Designing a minibinder against an archaeal calcineurin-like phosphoesterase

The surface to picture is a patch where several loops meet the ends of helices. Two exposed phenylalanines give it greasy spots, and a scattering of arginines makes much of the rest positively charged. The target is a calcineurin-like phosphoesterase domain-containing protein from Candidatus Woesearchaeota, and the binder is a 78-residue minibinder.

Target sequence: MKAIAFADLHGNMRELDRIIRTSKKAELLLCAGDLTNFQRGLVGMLRKLERTGKRVVIIPGNHEGPRYLKEVSRRFPHIKEIHKSSCIIGNLLIIGYGSGGFLQREPDFPGTARKFAEQIRKHPEKKVVMLSHTPPYGTKLDRIGREHRGSRDISEFIKKHRVELLLCGHLHENAGIIEKIGRTTIINPGNYMKIEIK

On the target, the loops contribute Phe38 to Gly41, Asn62 to Gly65, Gly101 to Leu103, Arg149 and Leu171. The helices contribute Val43, Arg47, Arg67, Tyr68, Glu71 and Arg75.

Starting binder sequence: MEKFLEELLNREFIQEQIKKFIKEGQDVGEEPKGKINKIELKGRVLEIELDGKPYRVEVKNPQAVKFLKELIEEVKKQ

Here is the predicted structure of the unmutated complex.
Amino acid sequence: MKAIAFADLHGNMRELDRIIRTSKKAELLLCAGDLTNFQRGLVGMLRKLERTGKRVVIIPGNHEGPRYLKEVSRRFPHIKEIHKSSCIIGNLLIIGYGSGGFLQREPDFPGTARKFAEQIRKHPEKKVVMLSHTPPYGTKLDRIGREHRGSRDISEFIKKHRVELLLCGHLHENAGIIEKIGRTTIINPGNYMKIEIK
Amino acid sequence: MEKFLEELLNREFIQEQIKKFIKEGQDVGEEPKGKINKIELKGRVLEIELDGKPYRVEVKNPQAVKFLKELIEEVKKQ
């Protein structure tokens, strides 16, 4: 499946237009959060994405409230917001955990992880893709200098469960980095990256 | 009309984030209440006043400091 992964646009309409222009052969658009700058222009940006006719799966970053992003996304039939939730597209099970980025552990993650684990067990034939705004702790994707700034929740989850691909953002310094940890390929697409999910 | 609603929701989101930092930085069970009267970030110390009540939070995470600088810039646009 051909996809475009993107994150951290922070309201940049030129980059959004670039994503749209390059989406012609993509079957799926995947956003790992921070589409907007503090929710400004959200409806307009989602409307542009909707006009592509492509399936769009999105999570909030730090710059979108989860409830508002979900509410606006419901207005657009091709856009699915999946914070603390999941969806199935073809042979993909896509799970999403957005927001965060300032704590290594979030209080609501254990309950969310149980729901994800259940979905993974119920769909043994599906390839699992995770959208996480925050990178996993202890990777090249969460390293700033000599320190790690990512999520221990996410790193422990992908070690425990079969996640084949993880898309993240948040740490712009690590845009474009791809790392394989065990079975999981972890990507920070930067503003955007063309990917193929086989 | 849609722009007016966007600005209102922008302000509400910003207030929710600030109150979250206060709650997480204060070891008390009471939810912070009120409107932002003052907000300033001095190095890593966030100083807020909500309806005259002062709060002072040390922010240790550099990514949180960066986010708060951006957030304060949004407050100034109001």

The binder covers this patch mainly with two helices. In the first, Phe13 sits among the target's Phe38 and His63 loops, while Glu7 and Glu16 pair with Arg40 and Arg67. In the second, Phe67, Glu70, Leu71 and Glu74 line up along Phe38. Structures and outcomes alike are computed: each effect comes from comparing a model's predicted interfaces, not from a measurement. Every round carries two edits, so credit or blame usually belongs to the pair.

Round 1. The edits are Glu70→Asp + Leu71→Lys, neighbors on the second helix. Predicted binding is much weaker, and the working design stays as it is. Before the change, the binder's Glu70 packs against the target's Phe38 and hydrogen-bonds to His63, while Leu71 also rests on Phe38. The variant gives no trustworthy picture of the new contacts. A likely factor is the charged lysine replacing a greasy side chain beside a phenylalanine.

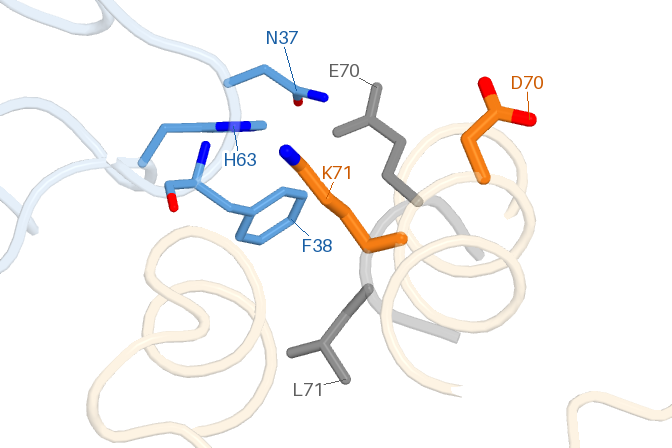
Close-up of Glu70→Asp + Leu71→Lys, with the old side chains in gray, the new ones in orange and the target's Asn37, Phe38 and His63 in blue. In every panel, a dashed line is a polar contact in that particular model; the description keeps to bonds found in a majority of the models.

Round 2. Next come Glu2→Asp + Phe13→His, both on the first helix. Predicted binding is about the same, so nothing is carried forward. Asp2 loses Glu2's contact with the target's Val43. His13 keeps Glu64 and Gly65 but gives up Phe38, Gln39 and His63. Elsewhere the binder's Glu7 drops its salt bridge with Arg40, while Glu12 picks up one with Arg67. Perhaps these gains and losses roughly cancel.

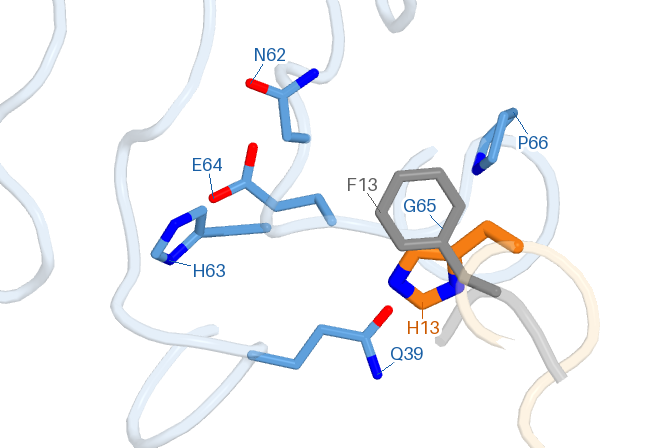
Close-up of Phe13→His, with the target's Gln39, Asn62, His63, Glu64, Gly65 and Pro66.

Round 3. This round brings Phe67→Leu + Glu74→Val on the second helix. Predicted binding is much weaker, and the working design is kept. Phe67 had been packing against the target's Phe38, Asn62, His63 and Phe102; Glu74 had been touching Phe38 and pairing with Arg40. The new pose is too uncertain to read. Leucine is smaller than phenylalanine and not aromatic, so it probably fills this spot less well.

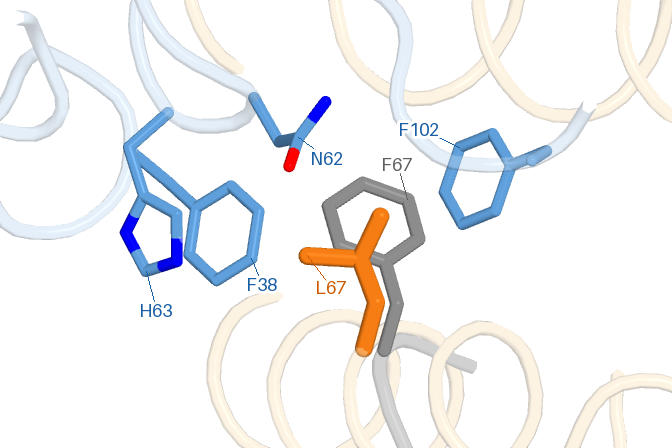
Close-up of Phe67→Leu, with the target's Phe38, Asn62, His63 and Phe102.

Round 4. Here we have Leu9→Trp + Phe67→Tyr, one on each helix. Predicted binding is stronger, and both edits enter the working design. Leu9 touches only the target's Tyr68; Trp9 reaches Arg67 as well, and its backbone now hydrogen-bonds to Gln39. Tyr67 keeps all of Phe67's packing and adds a side-chain hydrogen bond to the backbone of Asn62. The binder's Glu12 also gains a salt bridge with Arg67. A broader aromatic at 9 and an added hydroxyl at 67 plausibly both help, though the round can't separate them.

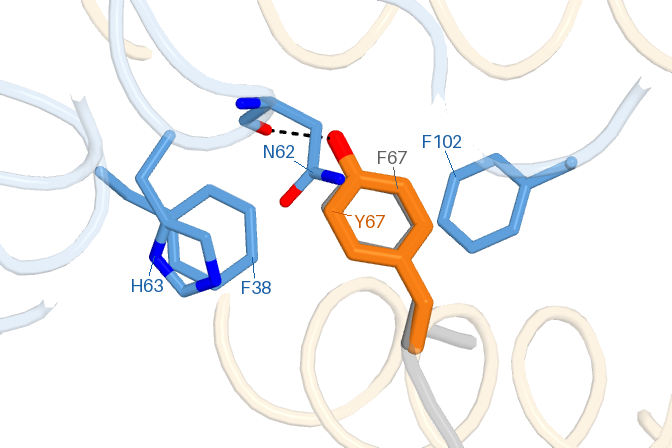
Close-up of Phe67→Tyr, with the target's Phe38, Asn62, His63 and Phe102.

Round 5. The pair is Phe13→Tyr + Glu16→Gln, on the first helix. Predicted binding is weaker, so neither edit is kept. Tyr13 gains a hydrogen bond to the backbone of the target's Asn62 but lets go of Phe38. Gln16 has no steady contact, where Glu16 had a salt bridge with Arg67. Glutamine carries no charge, so losing that pairing is a reasonable suspect.

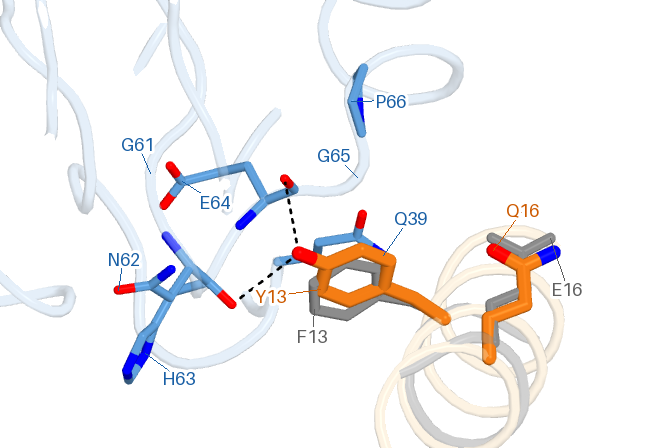
Close-up of Phe13→Tyr + Glu16→Gln, with the target's Gln39, Gly61, Asn62, His63, Glu64, Gly65 and Pro66.

Round 6. Now Asn10→Met + Ala64→Leu, one on each helix. Predicted binding is weaker, and the working design stands. Met10 trades Asn10's hydrogen bond to the backbone of Phe38 for packing on the target's Phe38 and Arg40. Leu64 still rests on Phe102, as Ala64 did, but the binder's neighboring Asn61 loses its hydrogen bond to that residue's backbone. The extra greasy bulk may not repay the lost polar contacts.

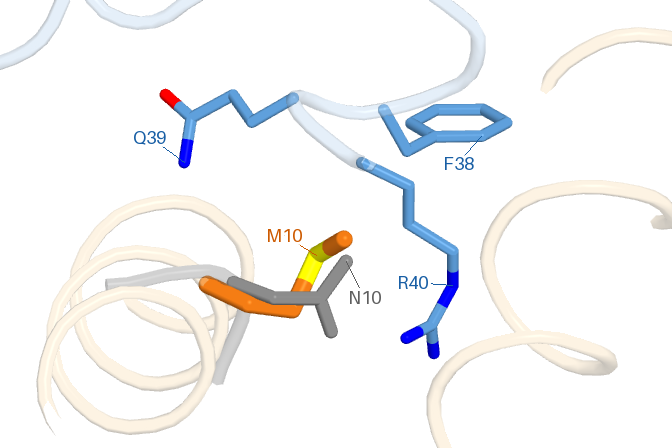
Close-up of Asn10→Met, with the target's Phe38, Gln39 and Arg40.

Round 7. We turn to Gln63→Tyr + Leu71→Phe on the second helix. Predicted binding is about the same, and the working design doesn't change. Tyr63 leaves the target's Phe102 and Arg149, holds on to Leu171, and finds Ile144 and a hydrogen bond to Glu173. Phe71 packs on Phe38 just as Leu71 did. One greasy side chain for another at 71 looks like a fair exchange.

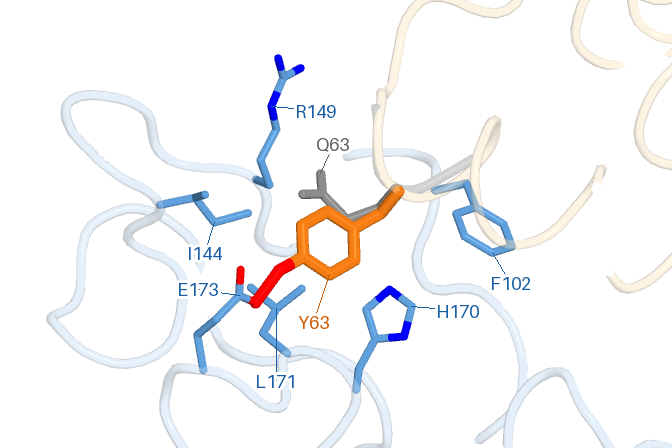
Close-up of Gln63→Tyr, with the target's Phe102, Ile144, Arg149, His170, Leu171 and Glu173.

Round 8. Phe13→Tyr returns, this time as Phe13→Tyr + Lys20→Glu. Predicted binding is weaker, and again the working design is retained. Tyr13 makes its hydrogen bond to the backbone of Asn62 but loses packing on the target's Phe38, Gln39 and His63. Lys20 has only a marginal contact with Glu106, and Glu20 has none. The tyrosine's added polar contact may not make up for the packing it gives up.

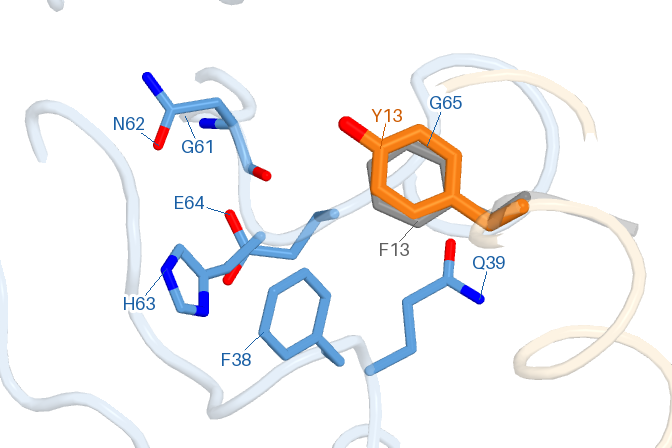
Close-up of Phe13→Tyr, with the target's Phe38, Gln39, Gly61, Asn62, His63, Glu64 and Gly65.

Round 9. The edits are Glu24→Lys + Glu74→Arg. Predicted binding is much weaker, and both are dropped. Lys24, late in the first helix, still packs on the target's Leu103 and no longer places a negative charge near Glu106. At 74 the change runs the other way: Glu74 paired with Arg40, whereas Arg74 sets positive against positive. That repulsion is the likeliest culprit, although the round doesn't isolate it.

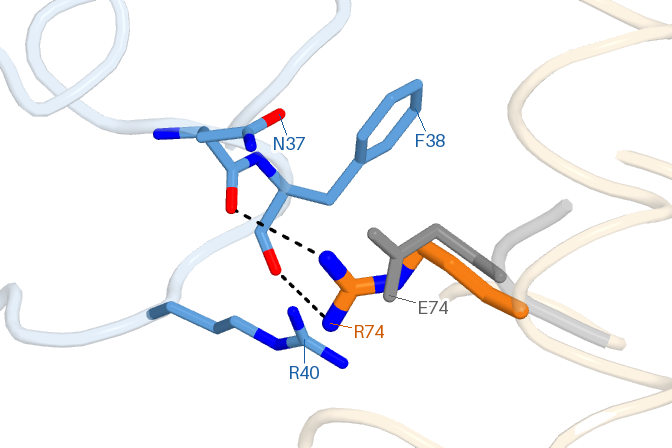
Close-up of Glu74→Arg, with the target's Asn37, Phe38 and Arg40.

Round 10. Next is Glu16→Ala + Lys77→Met. Predicted binding is weaker, leaving the working design in place. Ala16 cannot pair with the target's Arg67, and the binder's Glu12 loses its salt bridge to the same arginine. Met77, near the end of the second helix, removes a positive charge close to Arg40 but hardly meets it. Lost charge pairing at Arg67 is the simplest reading, and it agrees with round 5.

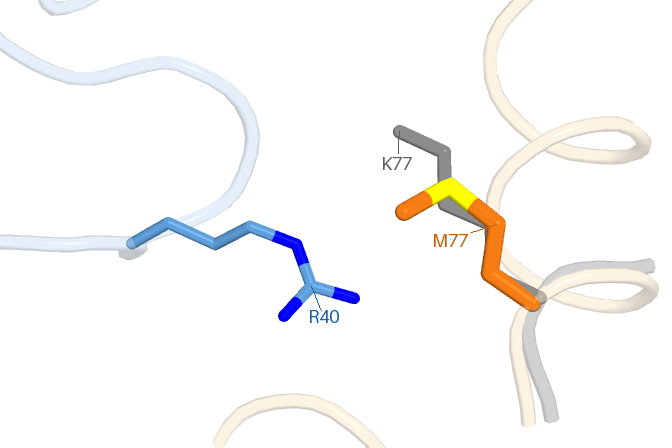
Close-up of Lys77→Met, with the target's Arg40.

Round 11. This one carries Leu5→Glu + Glu74→Trp. Predicted binding is stronger, and both edits join the working design. Leu5, on the first helix, had no steady contact; Glu5 forms a salt bridge with the target's Arg75. Trp74 gives up Glu74's salt bridge with Arg40 but stays packed on Phe38. The binder's Glu2 also gains a salt bridge with Arg47. New charge pairing on one helix and a large aromatic against Phe38 on the other may together outweigh the lost pair.

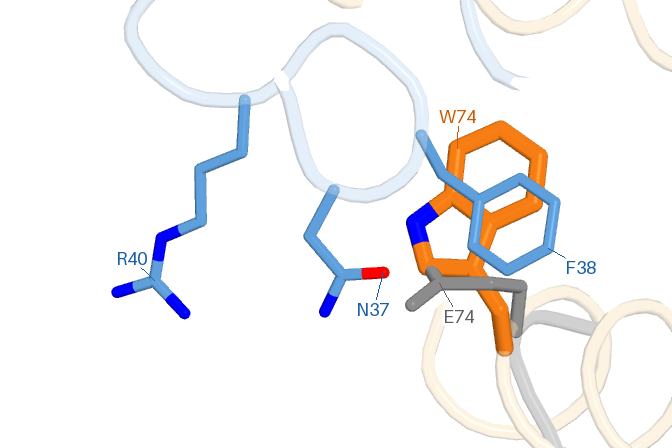
Close-up of Glu74→Trp, with the target's Asn37, Phe38 and Arg40.

Round 12. Side by side on the second helix, the edits are Gln63→Leu + Ala64→Val. Predicted binding is much weaker, and the working design is unaltered. The contacts don't explain this: Leu63 keeps the target's Phe102 and Leu171 and adds Ile144 and Arg149, while Val64 still packs on Phe102. Valine is bulkier than alanine, so crowding at 64 is possible, but that is only a guess.

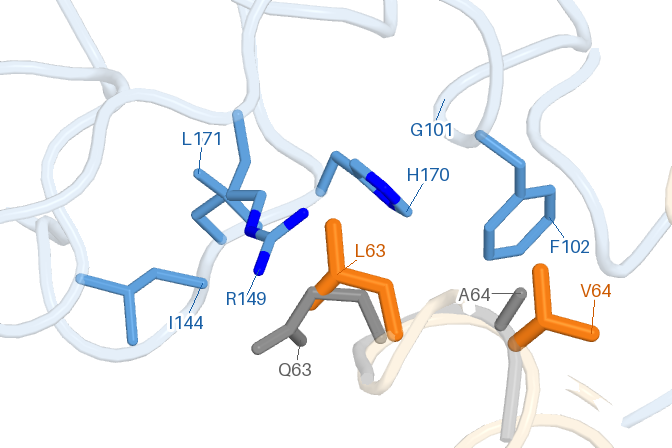
Close-up of Gln63→Leu + Ala64→Val, with the target's Gly101, Phe102, Ile144, Arg149, His170 and Leu171.

Round 13. Two glutamates change: Glu24→Asn + Glu70→Ala. Predicted binding is about the same, so the working design carries on without them. Asn24 keeps the contact with the target's Leu103, and Ala70 keeps the one with Phe38. With no charge pair at stake at either position, the acids seem dispensable here.

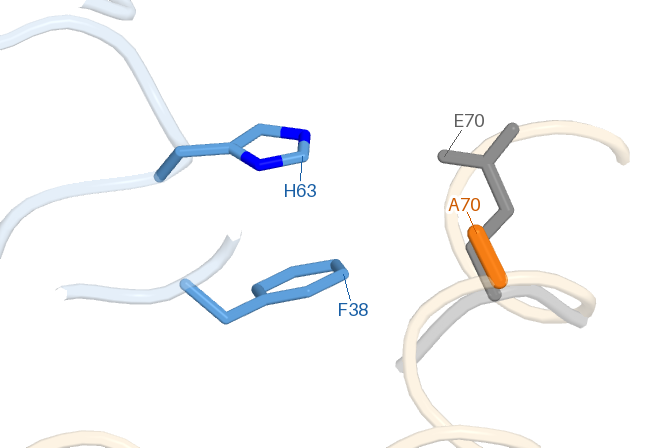
Close-up of Glu70→Ala, with the target's Phe38 and His63.

Round 14. The pair is Glu5→Asp + Glu70→Lys. Predicted binding is weaker, and neither edit is adopted. Asp5 has the same charge as Glu5 but makes no steady contact, so the salt bridge with the target's Arg75 is gone. Lys70 still packs on Phe38. Aspartate's shorter side chain may simply fall short of the arginine.

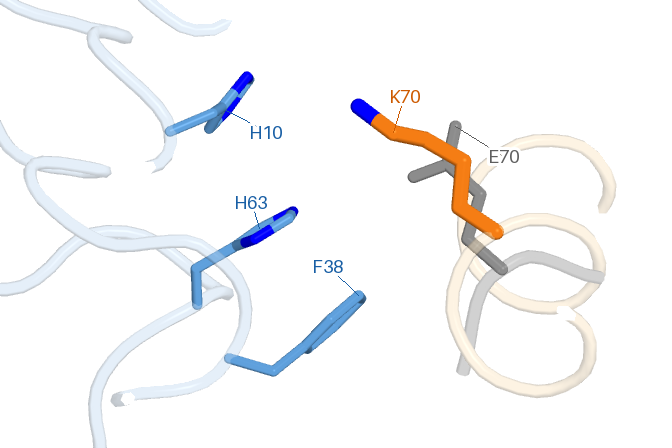
Close-up of Glu70→Lys, with the target's His10, Phe38 and His63.

Round 15. Now Glu6→Leu + Asn61→Ser. Predicted binding is about the same, and the working design remains. Glu6, on the first helix, packs on the target's Arg40 and hydrogen-bonds to the backbone of Gly41; Leu6 packs on Tyr68 instead. Ser61, in the loop before the second helix, loses Asn61's hydrogen bond to the backbone of Phe102. The binder's Gln63 gains contact with Arg149, which may offset part of the loss.

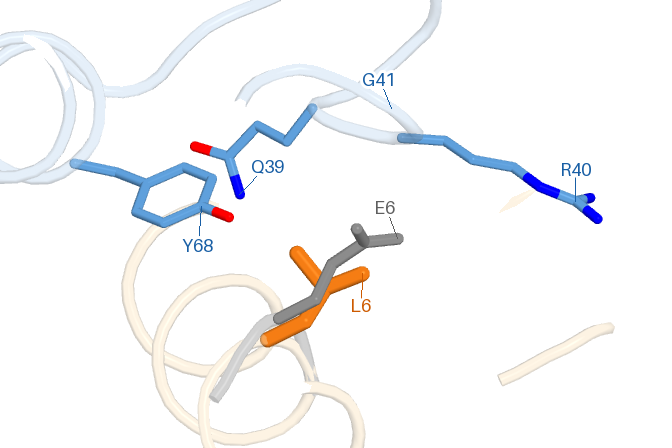
Close-up of Glu6→Leu, with the target's Gln39, Arg40, Gly41 and Tyr68.

Round 16. Finally, Trp9→Lys + Trp74→Leu. Predicted binding is weaker, and the working design is left alone. Lys9 keeps the target's Tyr68 but loses Arg67 and Glu71, and the binder's Glu12 loses its salt bridge with Arg67. Leu74 still packs on Phe38. Lysine offers less packing surface than tryptophan and adds positive charge in an arginine-rich area, a plausible cause.

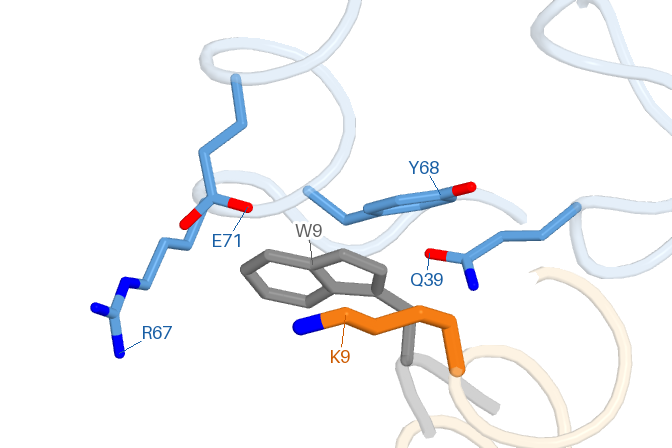
Close-up of Trp9→Lys, with the target's Gln39, Arg67, Tyr68 and Glu71.

The best design is therefore the one from round 11. It differs from the start by Leu5→Glu, Leu9→Trp, Phe67→Tyr and Glu74→Trp, and its predicted binding is far stronger than the starting design's.

Final binder sequence: MEKFEEELWNREFIQEQIKKFIKEGQDVGEEPKGKINKIELKGRVLEIELDGKPYRVEVKNPQAVKYLKELIEWVKKQ

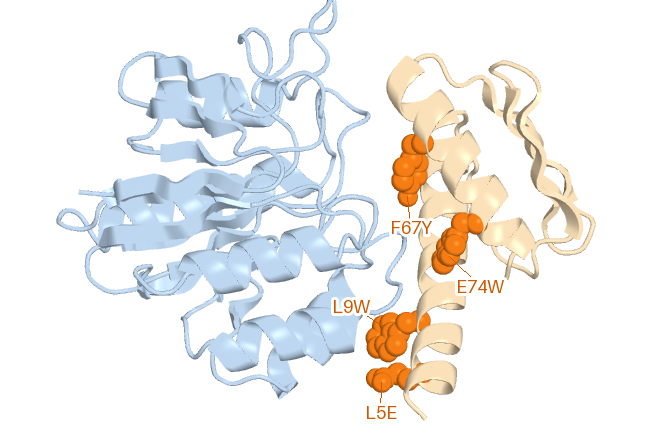
The whole final complex, target in pale blue and binder in pale orange, with the side chains that differ from the start shown as orange spheres.

So what does this target want from a binder? Around Phe38, the predictions favor large aromatics at 67 and 74 and a greasy residue at 71, where leucine and phenylalanine do about equally well. Leucine at 67, and valine, arginine or leucine at 74, all appear in weaker pairs. Phenylalanine suits 13: tyrosine is in a weaker pair twice, though histidine made little difference in the earlier design. Tryptophan is favored at 9, over Tyr68 and Arg67.

Toward the target's arginines, the predictions favor glutamate at 16 for Arg67 and at 5 for Arg75, where aspartate's shorter reach may not do. Near Phe102, small alanine at 64 looks safest, since both larger replacements sit in weaker pairs. Positions 6, 24, 61 and 70 tolerate some changes, but lysine at 24 or 70 comes with weaker predictions. The main thing to avoid is new positive charge facing this arginine-rich surface, or lysine set against Phe38. Because the edits always came in pairs, these remain leanings to test one at a time.